Designing an antibody against ribosomal protein L33-A

How can a binder meet a surface where lysines and arginines crowd around exposed hydrophobic side chains? That is the problem posed by this site on 60S ribosomal protein L33-A from Agaricomycetes incertae sedis. All structures and outcomes here are computed from predicted interfaces, not measured.

Target: MPSTRLYAKGRILGHKRGKRNSRPNTSLIQIEGVSNKEEAQFYLGKRLAYVYKGKREIKGSKIRVIWGRVTRPHGNSGVVKSKFRSNIPPHAFGASVRVMLYPSSI

Starting antibody Fv: VH: EVQLVQSGAEVKKPGESLKISCKGSGYTFTNSYIGWVRQMPGKGLEWMGDIELYDSDIYYSEKFKVQVTISADKSISTAYLQWSSLKASDTAMYYCARDSGTIVSGFDYWGQGTLVTVSS VL: DIVMTQTPLSLSVTPGQPASISCRSSQSVLFLGLVDLLHWYLQKPGQSPQLLIYEATDRFEGVPDRFSGSGSGTDFTLKISRVEAEDVGVYYCMQTLGTPDTFGQGTKVEIK

Here is the predicted structure of the unmutated complex.
């Protein structure tokens, strides 16, 4: 039986290093419990969900999601690069994201 | 440390106006929501509405939408709840509470409450 | 509106014994299969509410591990493995998926 949590927790650290890189839908993610590049490999290609409270109600709820995915490792500390389908708001850095563990690719 | 400090208790008569305040400190005020929660004497908690402080978007419970006004002054990290004409039925404890907005966790830090007494 | 129903409304517990509080929502508060937007608060006598559990299962910082949350969708439980004198107060569940945000009616926990 799957656990009640089908995702790993992560946190948005920021966009890519450097002033001239202003691609706000590309973010650095620290995944909870991942401390090196080898551990990060498991998460490559996994979907990301940034769940947040939006400005307007849609279908009686202000809760929204921006989908993304883990693209590749960033350095050797276990941080990963990601790409989201929409821009992550600037004030959302430091925010939680969810790294989907299921369904896994066969 | 995150703190929300509310203005002091109020004793009012029906028909009077009132504006109560909630000052946030210890975090980036504009990266969050401030919500208002009513607790009538001896009763449970009721969500009244909240304000998203980055863009100042305001959401009201339909029950309270025409009864109160929610606002903020970002320059002094303060949110407000105000009545133009108080009723005896407005007697209650009013809490402000923070929702971080970046973690969908509900209200994580609460003010101490402001007791509003409206009596004729 | 999503109605939150707590049972029991009052609970008298011997110190050191477990306690369990149920919260049922009138519709699912599980957002897209990702997260249950269900939170638990304690209001101690004469105090403001304080967050205990968020997203059904996650303990807020500083909350002792004798508090645990479980459930998903419409049925949720808060458990206190060993009730202490400082745990006296009224416990509320709250959902934040639907607008308006709504609380359960509260469960008063007393020491007998």
């Amino acid at each position: 039986m799957p656990s009640t949590r089908l995702y790993a927790k992560g946190r948005i650290l920021g966009h890519k290093r450097g002033k001239r890189n202003s691609r706000p839908n590309t973010s650095l993610i620290q995944i909870e419990g991942v401390s090196n590049k080898e551990e990060a490999q498991f998460y490559l290609g996994k979907r990301l969900a940034y769940v947040y409270k939006g400005k307007r109600e849609i279908k009686g709820s202000k809760i929204r999601v921006i989908w993304g995915r883990v693209t590749r490792p960033h350095g050797n500390s276990g941080v990963v690069k990601s790409k989201f389908r929409s821009n992550i708001p600037p004030h959302a850095f430091g925010a939680s994201v969810r790294v989907m563990l299921y369904p896994s690719s066969i | 440390e995150v703190q929300l400090v509310q203005s002091g208790a109020e004793v009012k008569k029906p028909g009077e106006s009132l504006k109560i305040s909630c000052k946030g400190s210890g975090y980036t005020f504009t990266n969050s929501y401030i919500g208002w929660v009513r607790q009538m004497p001896g009763k449970g908690l009721e969500w009244m509405g909240d304000i998203e402080l980055y863009d100042s978007d305001i959401y009201y419970s339909e029950k309270f939408k025409v009864q109160v006004t929610i606002s903020a002054d970002k320059s002094i990290s303060t949110a407000y709840l105000q009545w133009s004409s108080l009723k005896a039925s407005d007697t209650a404890m009013y809490y402000c509470a923070r929702d971080s907005g970046t973690i969908v966790s509900g209200f994580d830090y609460w003010g101490q409450g402001t007791l509003v007494t409206v009596s004729s | 509106d999503i109605v939150m129903t707590q049972t029991p409304l009052s609970l008298s517990v011997t110190p050191g014994q477990p306690a369990s509080i149920s919260c049922r929502s009138s519709q699912s508060v599980l957002f897209l299969g990702l997260v249950d937007l269900l939170h638990w608060y304690l209001q101690k006598p004469g105090q403001s509410p304080q967050l205990l559990i968020y997203e059904a299962t996650d303990r807020f910082e500083g909350v002792p591990d004798r508090f645990s949350g479980s459930g998903s969708g419409t049925d949720f439980t808060l458990k206190i493995s060993r009730v202490e004198a400082e745990d006296v107060g009224v416990y509320y569940c709250m959902q934040t998926l639907g607008t308006p945000d709504t609380f359960g009616q509260g469960t008063k926990v007393e020491i007998k």

Binder residues are labelled heavy or light, and all others belong to the target. Numbering runs sequentially along each chain. Each variant is compared with the template, the best design so far.

What happens on changing heavy valine 104 to proline and light leucine 34 to aspartate?

Result: The pair is expected to reduce affinity. In the template, heavy Val104 rests against Val51 and Tyr52, and light Leu34 against Trp67 and Met100. The variant cannot be placed reliably, but a charge probably suits these hydrophobic strands poorly, and proline may distort CDR-H3.

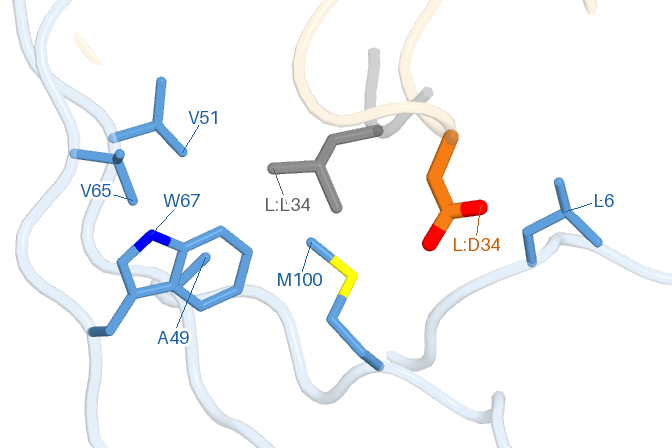
Light leucine 34 (gray) to aspartate (orange), with the target's Trp67 and Met100 in blue. Here and below, any dashes link polar atoms that lie close in one sampled model; a bond that most other predictions lack is treated as absent in the text.

What about light tyrosine 54 to glutamine with light aspartate 58 to glutamate?

Result: The modelled interaction gets weaker. Light Asp58 forms salt bridges with Arg5 and Lys9, while light Tyr54 grazes Lys9. A longer acid may fit badly, though no dependable pose confirms this.

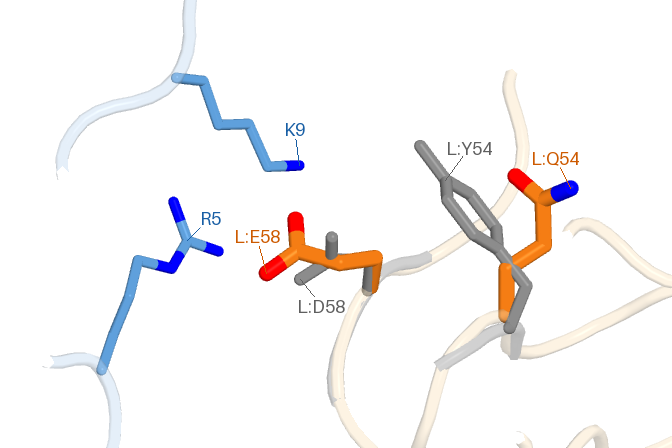
Light aspartate 58 to glutamate and tyrosine 54 to glutamine, overlaid on the template's pose near Arg5 and Lys9.

How does light leucine 97 to threonine fare alongside light glycine 98 to histidine?

Result: This is expected to hurt. Light Leu97 covers Ile63 and hydrogen-bonds through its backbone to Ser61. Threonine may cover less, but the variant's geometry is uncertain.

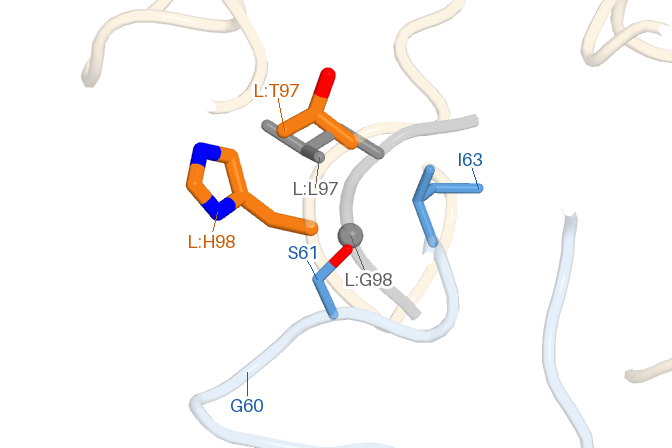
Light leucine 97 to threonine and glycine 98 to histidine, beside Gly60, Ser61 and Ile63.

What follows from heavy tyrosine 33 to tryptophan with light glycine 98 to tyrosine?

Result: Affinity is expected to rise, and this becomes the template. Heavy Trp33 gives up tyrosine's hydrogen bonds to the target backbone but lies against Lys53, Gly54 and Lys62. Light Tyr98 meets Ser61, and heavy Glu52 reaches Lys55. Broader coverage of this loop may explain the gain, though neither change is tested alone.

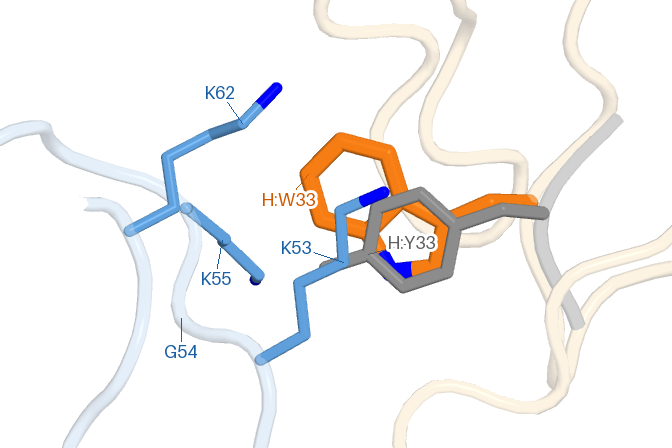
Heavy tyrosine 33 to tryptophan, among Lys53, Gly54 and Lys62.

What does light leucine 97 to lysine do?

Result: It is predicted to destabilize the complex. The backbone bond to Ser61 survives, but contact with Ile63 disappears, as do those of heavy Glu52 with Lys55 and light Leu34 with Ala49. As the threonine variant also suggests, Ile63 seems to prefer a hydrophobic partner.

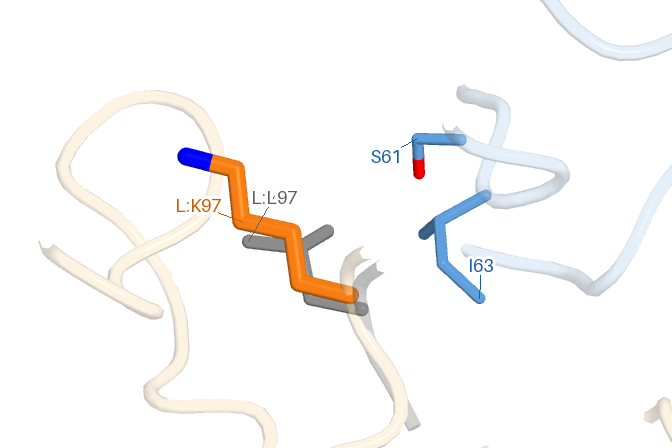
Light leucine 97 to lysine, near Ser61 and Ile63.

How about heavy tryptophan 33 to tyrosine with light leucine 34 to lysine?

Result: Predicted affinity falls sharply, and no trustworthy pose emerges. Besides removing tryptophan, the pair puts a charge where light Leu34 nestles against Ala49, Trp67 and Met100. Either change could contribute.

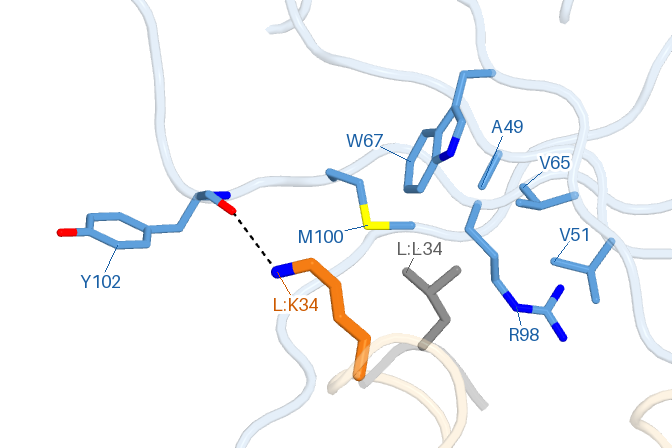
Light leucine 34 to lysine, facing Ala49, Trp67 and Met100.

What is the effect of heavy aspartate 55 to glutamate?

Result: The modelled interaction holds steady, so the template stays. Both acids pair with Lys55, whose flexible side chain presumably accommodates either length.

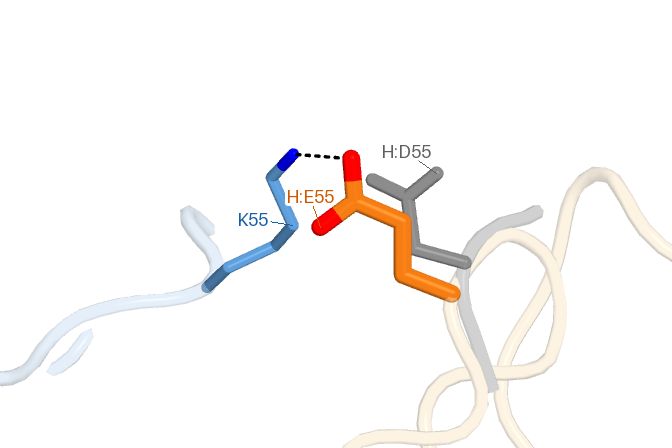
Heavy aspartate 55 to glutamate, beside Lys55.

And heavy glycine 101 to arginine?

Result: This change is expected to enhance affinity and is kept. Glycine's backbone bond to Lys53 gives way to a hydrogen bond with the His91 backbone and packing against His91 and Ala95. Elsewhere, contacts shift, with heavy Asp57 replacing heavy Glu52 at Lys55 and heavy Val104 reaching Ile63. The benefit may therefore be partly indirect.

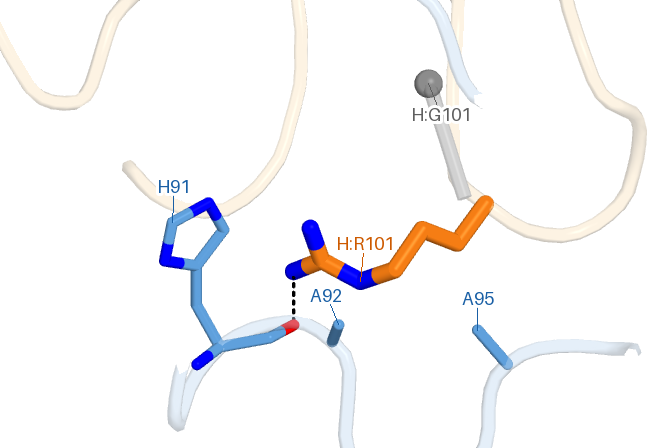
Heavy glycine 101 to arginine near His91 and Ala95, with the old binder overlaid on the new pose.

What comes of heavy arginine 101 to tyrosine plus light threonine 99 to tyrosine?

Result: Together they are expected to hurt. Heavy Tyr101 still engages His91 but misses Ala95. Light Tyr99 lies against Lys53, Glu57 and Lys62, without threonine's hydrogen bonds to Glu57 and Gly60. The heavy Asp57 salt bridge also goes, and new bonds to Lys62 apparently fail to compensate.

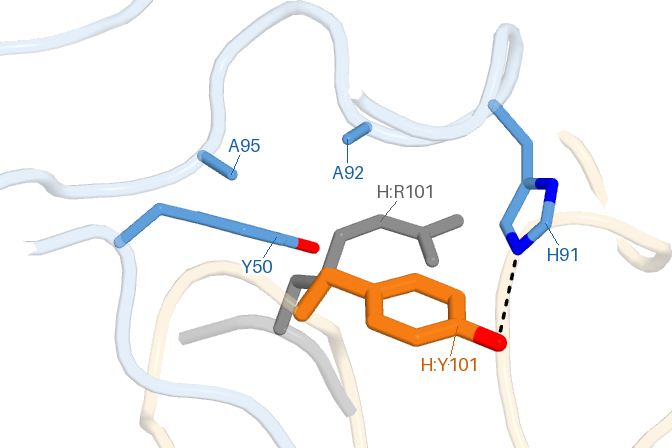
Heavy arginine 101 to tyrosine, near His91 and Ala95.

How do heavy aspartate 57 to asparagine and heavy aspartate 99 to glutamate fare?

Result: The modelled interaction gets stronger, and both enter the template. Heavy Asn57 trades a salt bridge with Lys55 for packing and a hydrogen bond to its backbone, while heavy Glu99 keeps the bridge to Lys53. New hydrogen bonds from heavy Tyr59 to Arg56 and heavy Thr102 to Ser96 may contribute.

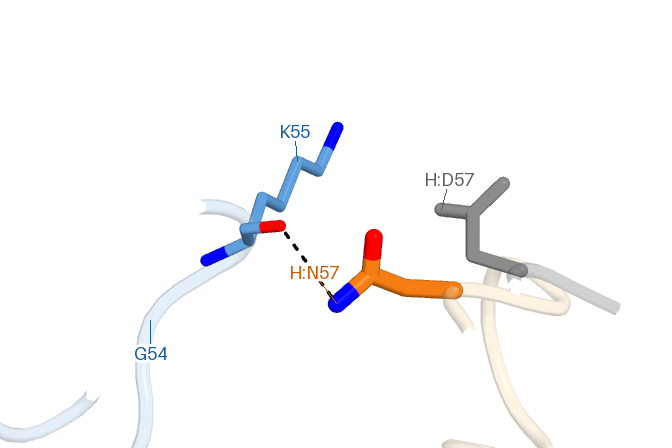
Heavy aspartate 57 to asparagine, beside Gly54 and Lys55.

What about heavy threonine 102 to glycine?

Result: Predicted affinity hardly moves, and threonine stays. Glycine only brushes Ser96, so the lost backbone hydrogen bond seems dispensable.

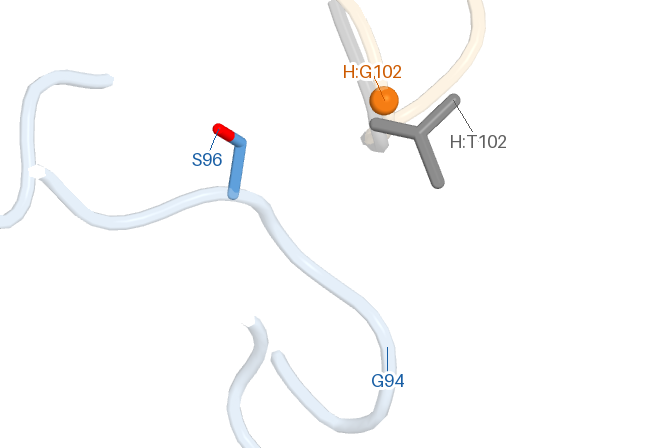
Heavy threonine 102 to glycine, near Gly94 and Ser96.

What happens with heavy arginine 101 to glycine and light tyrosine 98 to glycine?

Result: Little difference is expected, and the template stands. Packing against His91, Gly60 and Ser61 fades, while backbone hydrogen bonds rearrange, with heavy Gly101 now reaching Ser96 and light Leu97 reaching Lys62. These may compensate, suggesting that the earlier gains depend on context.

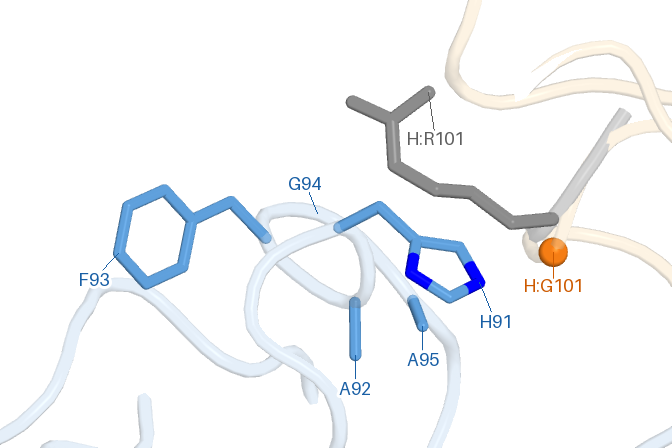
Heavy arginine 101 to glycine, beside His91 and Ala95.

How does light leucine 32 to glutamate fare?

Result: It is predicted to be neutral and is not adopted. Either side chain merely skims Val65, so the charge can probably remain in water.

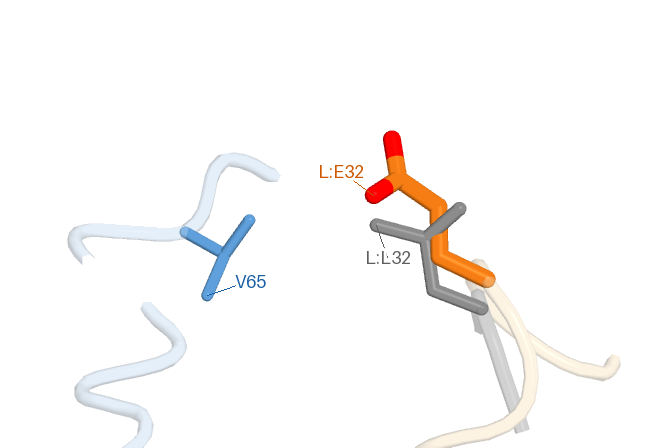
Light leucine 32 to glutamate, near Val65.

What follows from heavy tyrosine 54 to leucine with heavy glutamate 99 to aspartate?

Result: Computed affinity is about the same, leaving the template in place. Leucine largely loses contact with His91, and hydrogen bonds to Arg56 and Ser96 lapse, while heavy Trp33 regains Lys62. Either acid pairs with Lys53, so length seems secondary there.

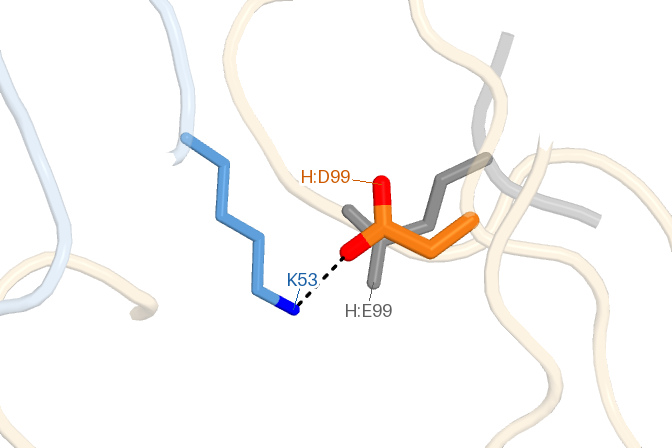
Heavy glutamate 99 to aspartate, facing Lys53.

What about light phenylalanine 31 to asparagine with light tyrosine 54 to histidine?

Result: The pair is predicted to destabilize the complex. Light Phe31 spans Val51, Ile63, Arg64 and Val65, whereas asparagine reaches only Ile63. Light His54 has no lasting contact. Lost hydrophobic cover is the likelier cause, although the changes are not separated.

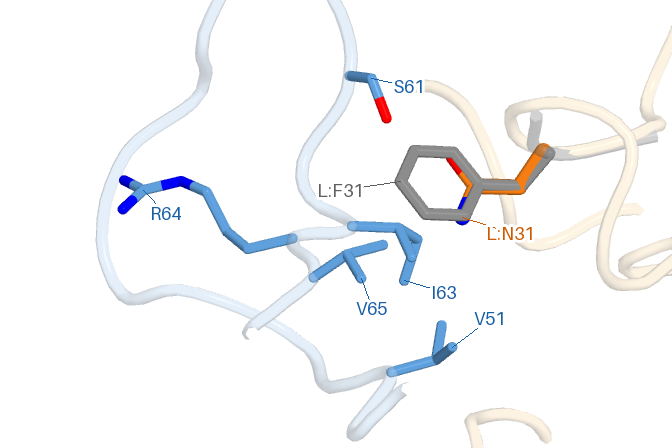
Light phenylalanine 31 to asparagine, over Val51, Ile63, Arg64 and Val65.

The best design carries heavy Trp33, Asn57, Glu99 and Arg101 with light Tyr98. It is predicted to bind far better than the start, with moderate confidence in its modelled interface.

Final design: VH: EVQLVQSGAEVKKPGESLKISCKGSGYTFTNSWIGWVRQMPGKGLEWMGDIELYDSNIYYSEKFKVQVTISADKSISTAYLQWSSLKASDTAMYYCARESRTIVSGFDYWGQGTLVTVSS VL: DIVMTQTPLSLSVTPGQPASISCRSSQSVLFLGLVDLLHWYLQKPGQSPQLLIYEATDRFEGVPDRFSGSGSGTDFTLKISRVEAEDVGVYYCMQTLYTPDTFGQGTKVEIK

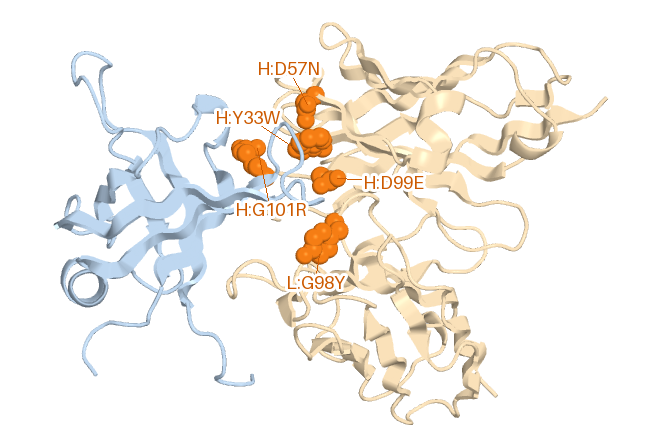
The final complex, with the target pale blue, the binder pale orange and changed side chains as orange spheres.

The predictions favor hydrophobic cover on the target's strands, supplied by light Phe31, Leu34 and Leu97 and heavy Val104. Around it, they favor acids facing positive charges: heavy 50 and 99 at Lys53, heavy 55 at Lys55, light 55 at Arg98, and light 58 at Arg5 and Lys9. The stretch from Lys53 to Lys62 appears to suit aromatics such as heavy Trp33 and hydrogen-bonding partners such as heavy Asn57 and light Thr99. Heavy Arg101 and light Tyr98 can be given up together, and light 32 and heavy 102 tolerate the changes tried. The predictions argue against charge at light 34, polar replacements at light 31 or 97, and bulk at light 99, though only light 97 among these is tested alone.